# A nanobody against a bacterial 3-hydroxyacyl-ACP dehydratase

The target, a bacterial 3-hydroxyacyl-ACP dehydratase or possibly one domain of it: MNILTQHLYTLMMQEEAQALVVLADEAHPVFKAHFEGNPLLPAFLQVDMIAEIFGLQVTGISRSKFMEPLRPSDEVLIRLEKRSQGVKVRLMKQERMCSEMSLDVR

The starting nanobody (VHH): QVQLVESGGGLVQPGGSLRLSCVASGFTGNNYLQNWFRQAPGKEREFVAGVNLERDYIYYADSVKGRFTVSRDDAKNTVYLQMNSLKPEDTGVYYCKRQKIGTLDALWGQGTQVTVSS

In silico complex, binder last:
């Protein structure tokens, strides 16, 4: 378990290839320490959260796009698509894509 | 013996209301997600709404926000789905799902039919 992801999110729904979470509020250490006044969830913690939720051993990131920041208290839908060489992951808020990543997994 | 039993489905006109109940028996503790899904004929099952019983966090799919309300009565081991302003596209079989948090270990109810038609 990554100490930075402790209490960072609360699960609301989980299936094999999708999950719904709510992010911690701005009192969480990740948000207080990194971006006072304009907190967001850094990309590496997005990856750590996804790996933790879906039990992935991530060995690399081959592609990433970040269209909209994820912020305290956001409700985030996470969807996985299995690929021949890893997984494609999309994080969405209210049907808007916020992040898209291609993760290499073992 | 563990069980989930849904009730409250029926036929209703557009704009009407229904209240679904999901009674859970044989479970201990609140380390569960208790969620509602629905499935229309020819479509995949989709998430509707639910509650993280441990954290008391309630969530809704965008298509039902403002019209549906989840509530819980822990003394009766029941989660309710109050469905207001029903539309024909809400028609389907509604399933209750209870899942141990952090696992894929889950139990589904039998389903209850909701039909919204004039």
């Amino acid at each position: 378990m990554n100490i930075l992801t402790q209490h960072l999110y609360t699960l609301m729904m989980q299936e094999e290839a999708q999950a719904l979470v709510v992010l911690a509020d701005e009192a969480h250490p990740v948000f207080k320490a990194h971006f006072e006044g304009n907190p967001l969830l850094p990309a590496f913690l997005q990856v750590d959260m996804i790996a933790e939720i879906f039990g992935l051993q991530v060995t690399g990131i081959s592609r990433s796009k970040f269209m909209e920041p994820l912020r305290p208290s956001d409700e985030v839908l996470i969807r996985l698509e299995k690929r021949s060489q890893g997984v494609k992951v999309r994080l969405m808020k209210q049907e808007r894509m916020c992040s898209e990543m291609s993760l290499d997994v073992r | 013996q563990v069980q989930l039993v849904e009730s409250g489905g029926g036929l209703v006109q557009p704009g009407g209301s229904l209240r679904l109940s999901c009674v859970a028996s044989g479970f201990t503790g609140n380390n569960y997600l208790q969620n509602w899904f629905r499935q229309a004929p020819g479509k995949e099952r989709e998430f509707v709404a639910g509650v993280n019983l441990e954290r008391d966090y309630i969530y809704y799919a965008d298509s039902v926000k403002g019209r549906f309300t989840v509530s819980r009565d822990d003394a009766k081991n029941t989660v309710y789905l109050q469905m207001n302003s029903l539309k024909p596209e809400d028609t389907g079989v509604y399933y209750c799902k209870r899942q141990k948090i952090g696992t894929l270990d889950a139990l589904w109810g039998q389903g209850t039919q909701v039909t919204v038609s004039s």

The site centred on a target strand running from Thr10 through Leu11, Met12, Met13 and Gln14 to Glu15. It also took in the target's strand residues Leu20, Val22 and Glu75 and its loop residues His7, Glu16 and Gln94. Numbering is sequential along each chain and follows no antibody scheme.

All structures and binding effects here were computed, from a model's assessment of the interface, and none was measured. Each round tested one mutation against the best design so far.

## CDR3 along the target strand

Round 1 introduced p.Lys97Tyr, which was predicted to diminish binding sharply. The binder's Lys97 had formed a salt bridge with target Glu15, and with tyrosine the nanobody could not be placed reliably. A bulky, neutral ring was probably a poor substitute for a flexible amine beside this polar stretch. Lysine stayed.

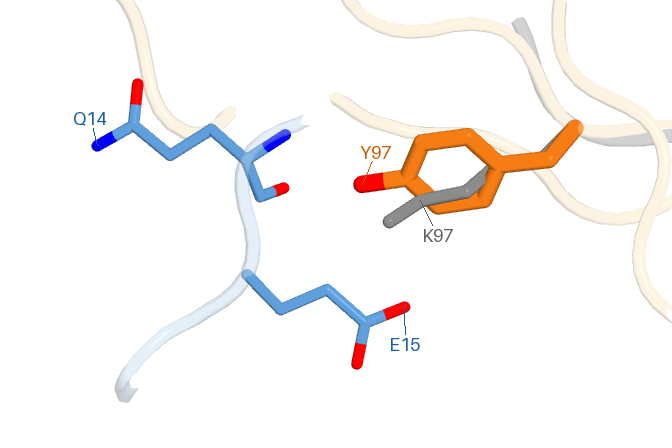
The p.Lys97Tyr variant laid onto the earlier pose near target Gln14 and Glu15, with the old side chain gray, the new one orange and target residues blue. The close-ups each come from a single predicted structure, whose polar contacts are dashed; a bond that most other predictions lack is treated as absent in the text.

In round 2, p.Ile101Trp was predicted to be very harmful and was dropped. The binder's Ile101 had only grazed target Leu11, yet tryptophan left the binding geometry uncertain. So faint a contact did not explain the loss, though the large ring may have disturbed the loop.

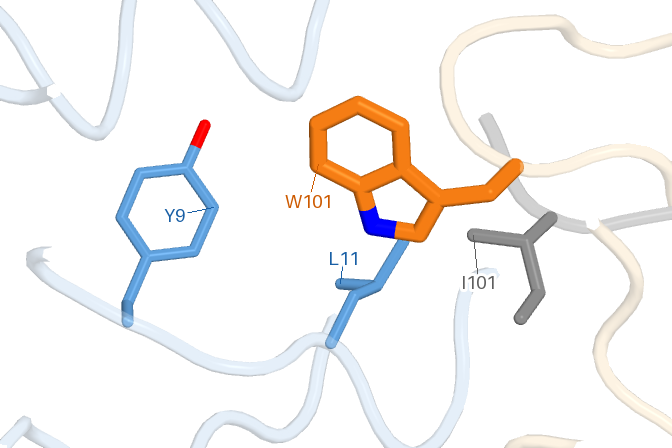
The p.Ile101Trp mutation with target Tyr9 and Leu11.

## CDR2 around target Met12

Round 3 tested p.Val51Met, with no appreciable predicted effect. Valine and methionine both merely brushed target Met12, so the longer side chain found nothing more to cover. It was not adopted.

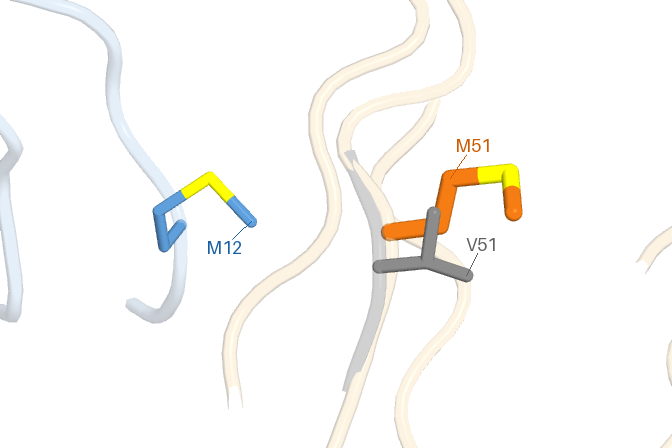
The p.Val51Met mutation with target Met12.

The mutation in round 4, p.Tyr57Val, was predicted to be harmless but no help. The binder's Tyr57 had rested against target Thr10, Met12 and Val22, whereas valine reached only Thr10 and Met12. Binder Phe37 also lost contact with target Glu15. Tyrosine was kept, although its ring appeared dispensable.

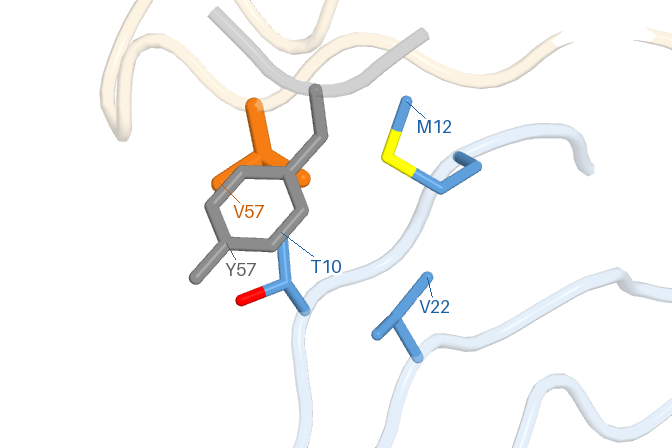
The p.Tyr57Val mutation with target Thr10, Met12 and Val22.

Round 5 brought p.Tyr57Lys, predicted to destabilize the complex severely. Tyrosine's contacts with target Thr10, Met12 and Val22 gave way to an unreliable placement of the whole binder, leaving no new contacts from which to read a cause. Tyrosine again remained.

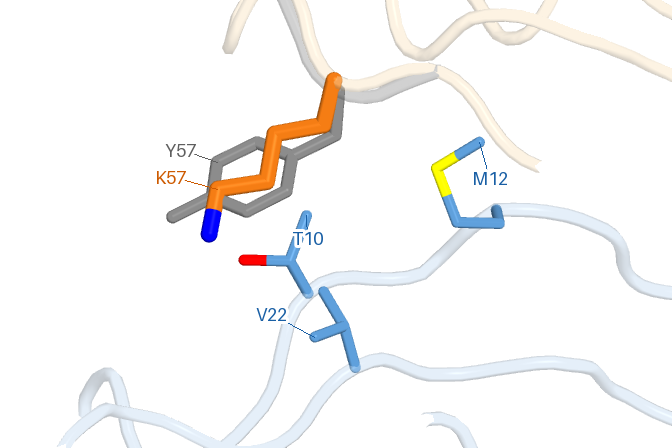
The p.Tyr57Lys variant laid onto the earlier pose, with target Thr10, Met12 and Val22.

## CDR3 beside target Gln14

For p.Thr103Ser, in round 6, the predicted effect was negligible. The binder's Thr103 had lightly touched target Gln14, and serine made no consistent contact. The missing methyl group apparently mattered little, and the design was left unchanged.

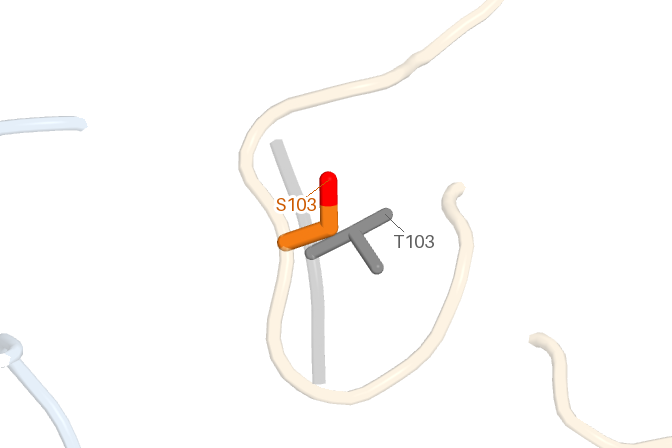
The p.Thr103Ser mutation, with no target residue close enough to be drawn.

In round 7, p.Gly102Val was predicted to diminish binding. The binder's Gly102 had skimmed target Leu11 and Gln14, and valine added only a faint contact with target Glu52. Glycine allows backbone angles that a branched residue resists, so valine may have strained the loop for little return. Glycine was retained.

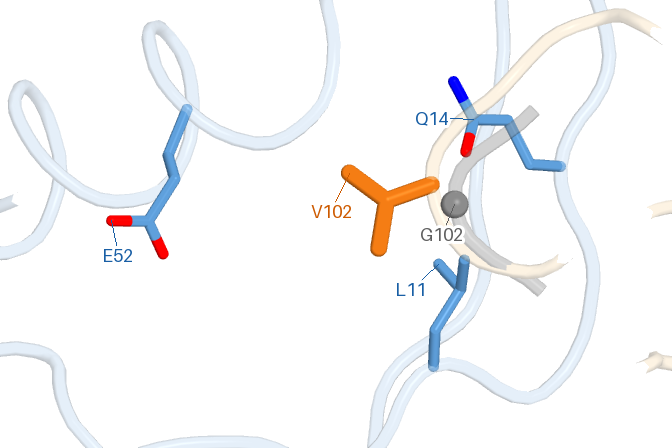
The p.Gly102Val mutation with target Leu11, Gln14 and Glu52.

Round 8 tried p.Leu104Glu, and the predicted effect was strongly negative. The binder's Leu104 had lain across target Gln14, Glu15 and Glu16, while glutamate held no lasting contact. Even polar residues offer methylene groups for a leucine to lean on. Glutamate gave up that packing and was probably repelled by the two target acids, so leucine stayed.

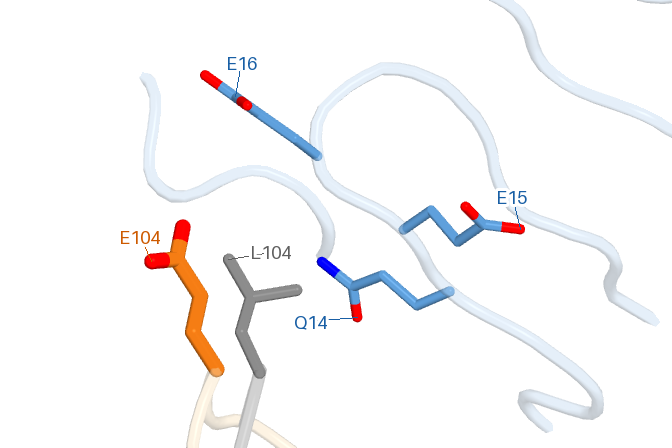
The p.Leu104Glu mutation with target Gln14, Glu15 and Glu16.

## CDR1 at the middle of the strand

In round 9, p.Leu33Lys was predicted to diminish binding greatly and was discarded. The binder's Leu33 had nestled against target Leu11, Met12 and Met13, but the lysine variant had no dependable binding mode. Burying a charge against this nonpolar run was likely costly.

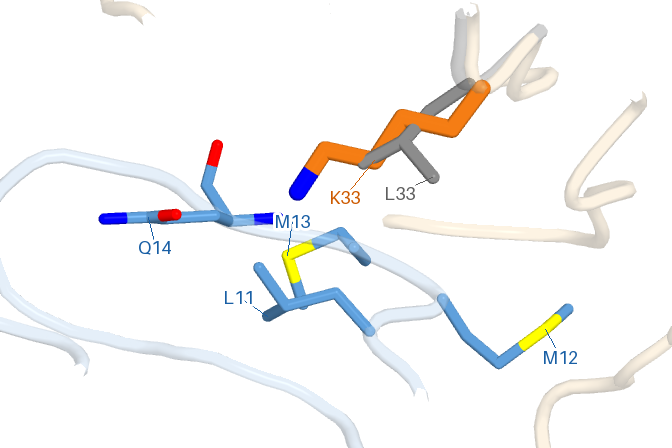
The p.Leu33Lys variant laid onto the earlier pose, with target Leu11, Met12, Met13 and Gln14.

Round 10 followed with p.Leu33Tyr, predicted to be highly harmful. Leucine's fit against target Leu11, Met12 and Met13 again gave way to an uncertain complex. Since tyrosine is uncharged, the pair of results suggested that size and shape mattered here as well. Leucine was kept.

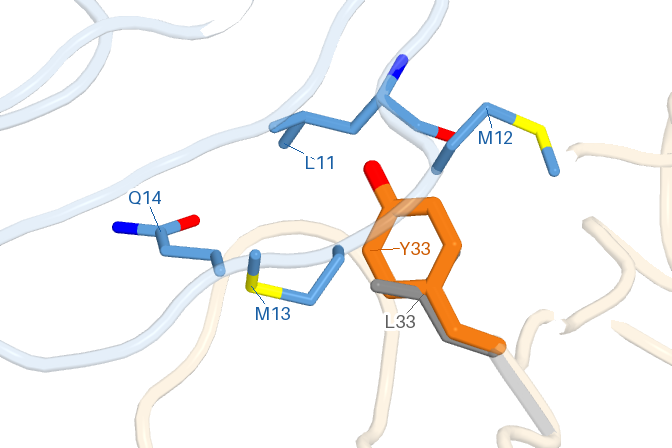
The p.Leu33Tyr variant laid onto the earlier pose, with target Leu11, Met12, Met13 and Gln14.

## CDR2 and the Met12, Leu20 and Val22 patch

Round 11 introduced p.Tyr59Leu, which was predicted to boost binding. The binder's Tyr59 had contacted target Met12, Leu20 and Glu75, and leucine kept these while adding Val22. A branched aliphatic side chain plausibly fitted this greasy patch better than a flat ring. The gain came even though binder Asp62 drew near the like-charged target Glu75 and binder Phe37 left target Glu15. This became the best design so far, and Leu59 was carried forward.

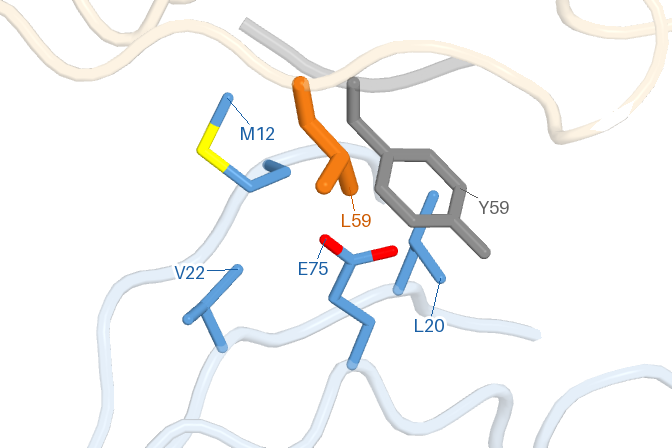
The p.Tyr59Leu mutation with target Met12, Leu20, Val22 and Glu75.

In round 12, p.Gly50Ala was predicted to leave binding about the same. Alanine pressed against target Met12, which glycine had scarcely reached. Binder Asn35 also met target Met13, and binder Arg45 formed a salt bridge with target Glu15. These extra contacts brought no clear advantage, and alanine was not adopted.

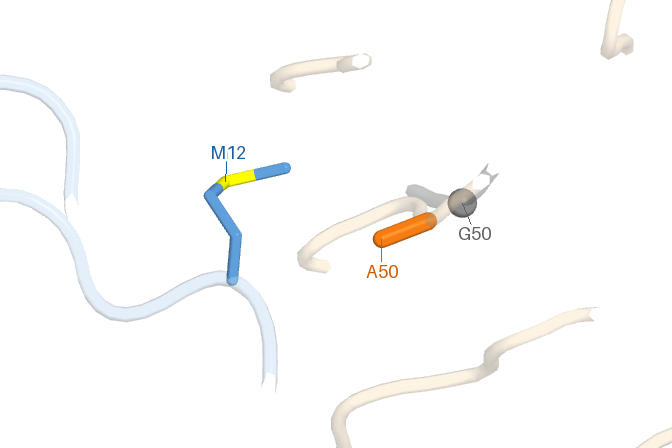
The p.Gly50Ala mutation with target Met12.

Round 13 tested p.Leu59Trp, predicted to destabilize the complex greatly. Tryptophan kept all of leucine's partners and added target Val21, and binder Asp62 no longer sat near target Glu75. The contacts alone therefore did not explain the result, though the ring may have been too bulky to seat well. Leucine remained.

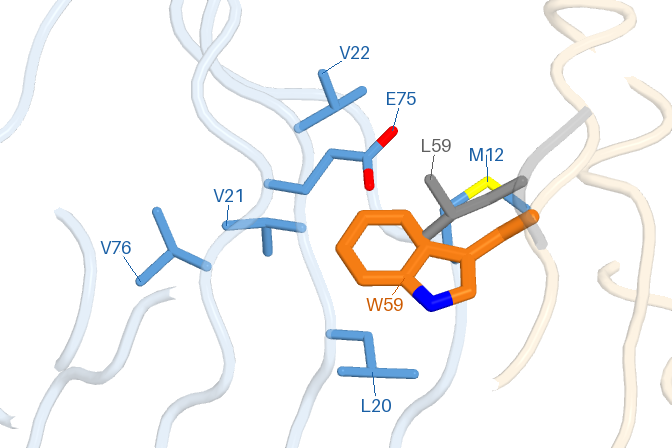
The p.Leu59Trp mutation with target Met12, Leu20, Val21, Val22, Glu75 and Val76.

## Hydrogen bonds to the target backbone

The predicted effect of p.Gln99Glu, in round 14, was strongly negative. Both residues hydrogen-bonded to the backbone of target Gln14, but with glutamate, binder Phe47 lost target Met13 and binder Leu104 lost target Gln14. The two side chains are nearly the same shape, which pointed to the new charge, near target Glu15 and Glu16, as the likely cause. Glutamine stayed.

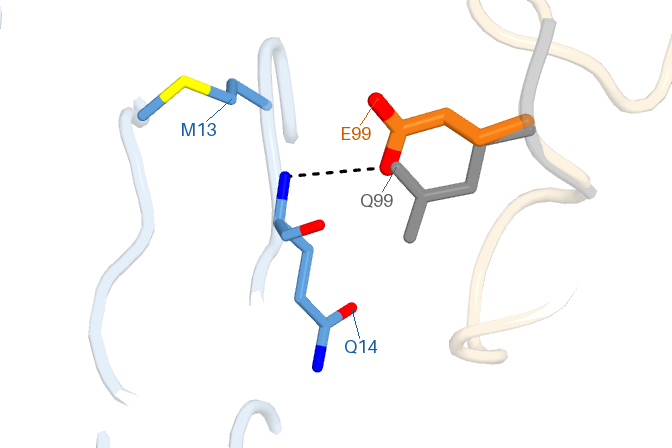
The p.Gln99Glu mutation with target Met13 and Gln14.

In round 15, p.Asn52Leu was predicted to be harmful and was set aside. The binder's Asn52 had touched target Thr10 and Met12 and hydrogen-bonded to the backbone of target Leu11. Leucine, whose side chain cannot hydrogen-bond, kept only Met12. Binder Leu33, Arg55 and Tyr57 also lost target Leu11, Thr10 and Val22, respectively, suggesting that the amide had helped position its neighbours.

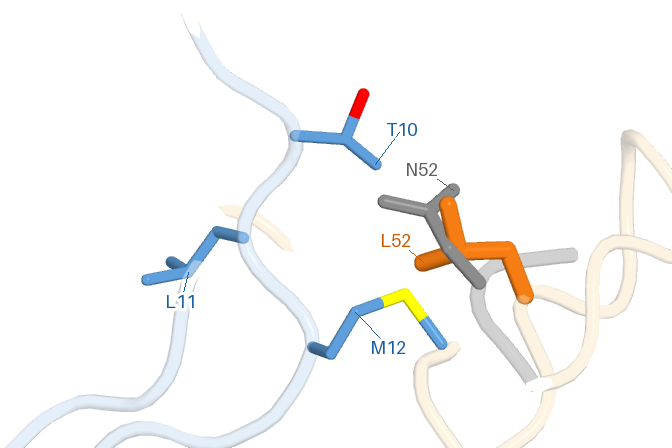
The p.Asn52Leu mutation with target Thr10, Leu11 and Met12.

## CDR2 and CDR3 on either side of the strand

Round 16 brought p.Leu59Pro, which was predicted to diminish binding. Proline retained target Met12 and Leu20 but fell short of Val22 and Glu75. Elsewhere, binder Asn52 lost target Thr10, binder Phe37 regained target Glu15, and binder Asp62 traded one acidic neighbour, target Glu75, for another, Glu95. Proline's short reach and rigid backbone probably both worked against it, and leucine was kept.

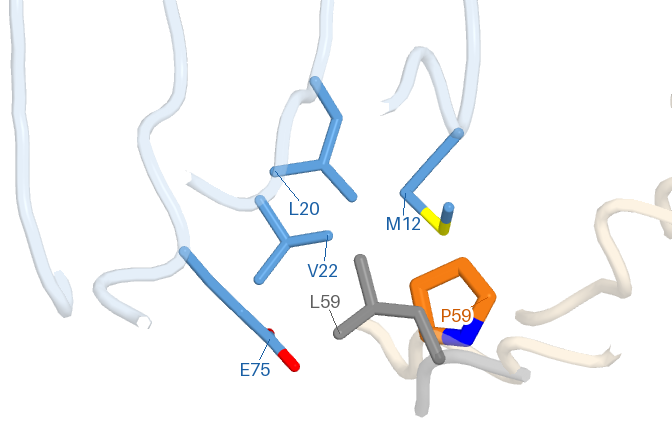
The p.Leu59Pro mutation with target Met12, Leu20, Val22 and Glu75.

In round 17, p.Leu104His was predicted to destabilize the complex. Histidine only skimmed target Gln14, Glu15 and Glu16, where leucine had sat snugly. Together with the glutamate result, this suggested that nonpolar packing served better here than a polar group. Leucine stayed.

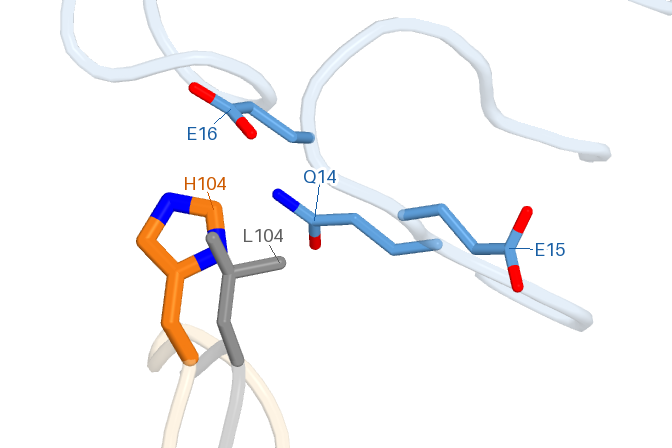
The p.Leu104His mutation with target Gln14, Glu15 and Glu16.

Round 18 revisited p.Ile101Trp, now alongside binder Leu59, and it was predicted to be harmful. Tryptophan grazed target Leu11 just as isoleucine had, and binder Arg45 gained a salt bridge with target Glu15. The penalty was milder than in round 2, but the contacts again offered no explanation. Isoleucine was retained.

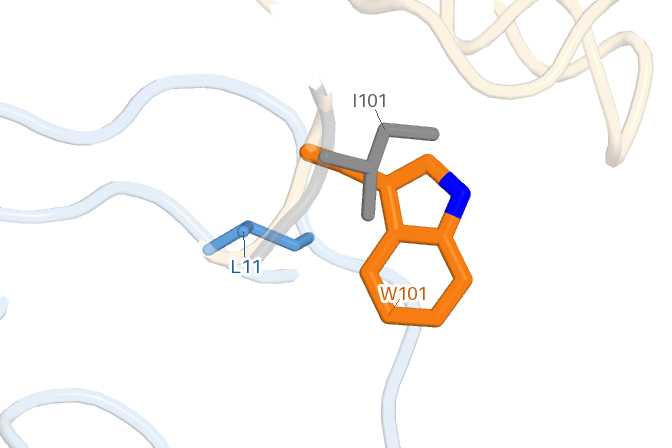
The p.Ile101Trp mutation with target Leu11.

Round 19 introduced p.Tyr57Arg, which was predicted to be helpful and was adopted. In the Leu59 design, the binder's Tyr57 had touched target Met12 and Val22, and arginine covered these plus Thr10. No salt bridge appeared, and lysine had been predicted to do badly here, so positive charge alone was an unlikely reason. Arginine's long stem and flat tip may have lain well across the surface, although lysine had been tested beside binder Tyr59, making the comparison imperfect.

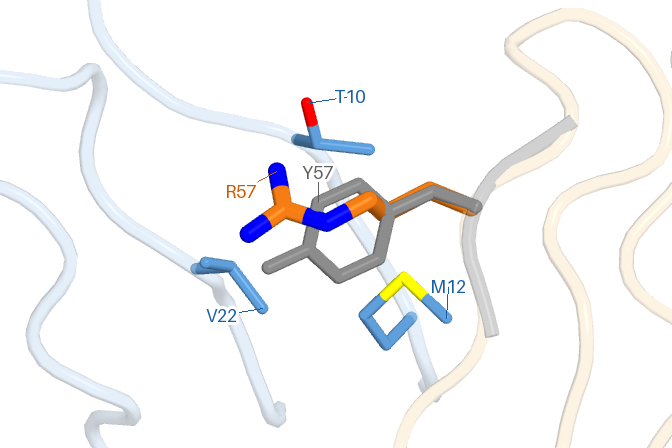
The p.Tyr57Arg mutation with target Thr10, Met12 and Val22.

## The interface as a whole

The best design overall carried p.Tyr57Arg + p.Tyr59Leu: QVQLVESGGGLVQPGGSLRLSCVASGFTGNNYLQNWFRQAPGKEREFVAGVNLERDRILYADSVKGRFTVSRDDAKNTVYLQMNSLKPEDTGVYYCKRQKIGTLDALWGQGTQVTVSS

It was predicted to bind far better than the starting nanobody, and its interface was modelled with confidence. Binder Lys97 now hydrogen-bonded to the backbone of target Gln14 in place of its salt bridge with Glu15, and binder Phe37 rested on target Met13.

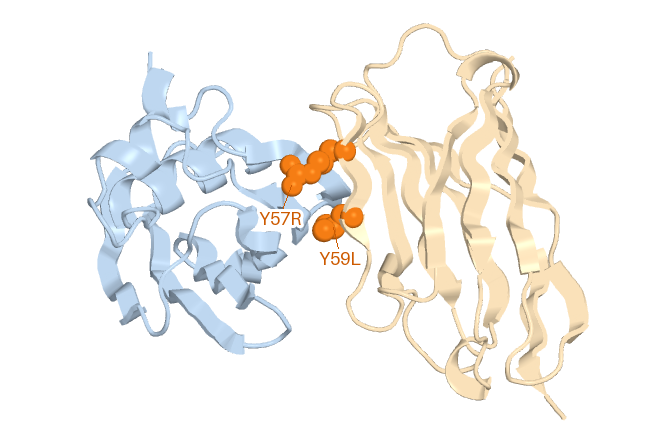
The whole final complex, with the target pale blue, the binder pale orange and the side chains that differ from the start as orange spheres.

The predictions favored a binder that combined well-fitted nonpolar side chains with hydrogen bonds to the target's backbone. Binder Leu33 covered target Leu11 to Met13, Leu59 covered the target's Met12, Leu20 and Val22 patch, and Leu104 lay along target Gln14 to Glu16. Arginine was the preferred residue at binder position 57. Binder Asn52 held the backbone of target Leu11, and binder Gln99 and Lys97 held that of Gln14. Binder Asn35, bonded to the backbone of target Met12, and binder Lys65, paired with target Glu75, went untested.

The predictions disfavored acids at binder positions 99 and 104, lysine at 33 and 57, and large rings at 33, 59, 97 and 101. They also went against proline at 59, histidine at 104, leucine at 52 and valine in place of the binder's Gly102. Modest changes at binder positions 50, 51 and 103 made little predicted difference, and added contacts alone were no guarantee of better predicted binding.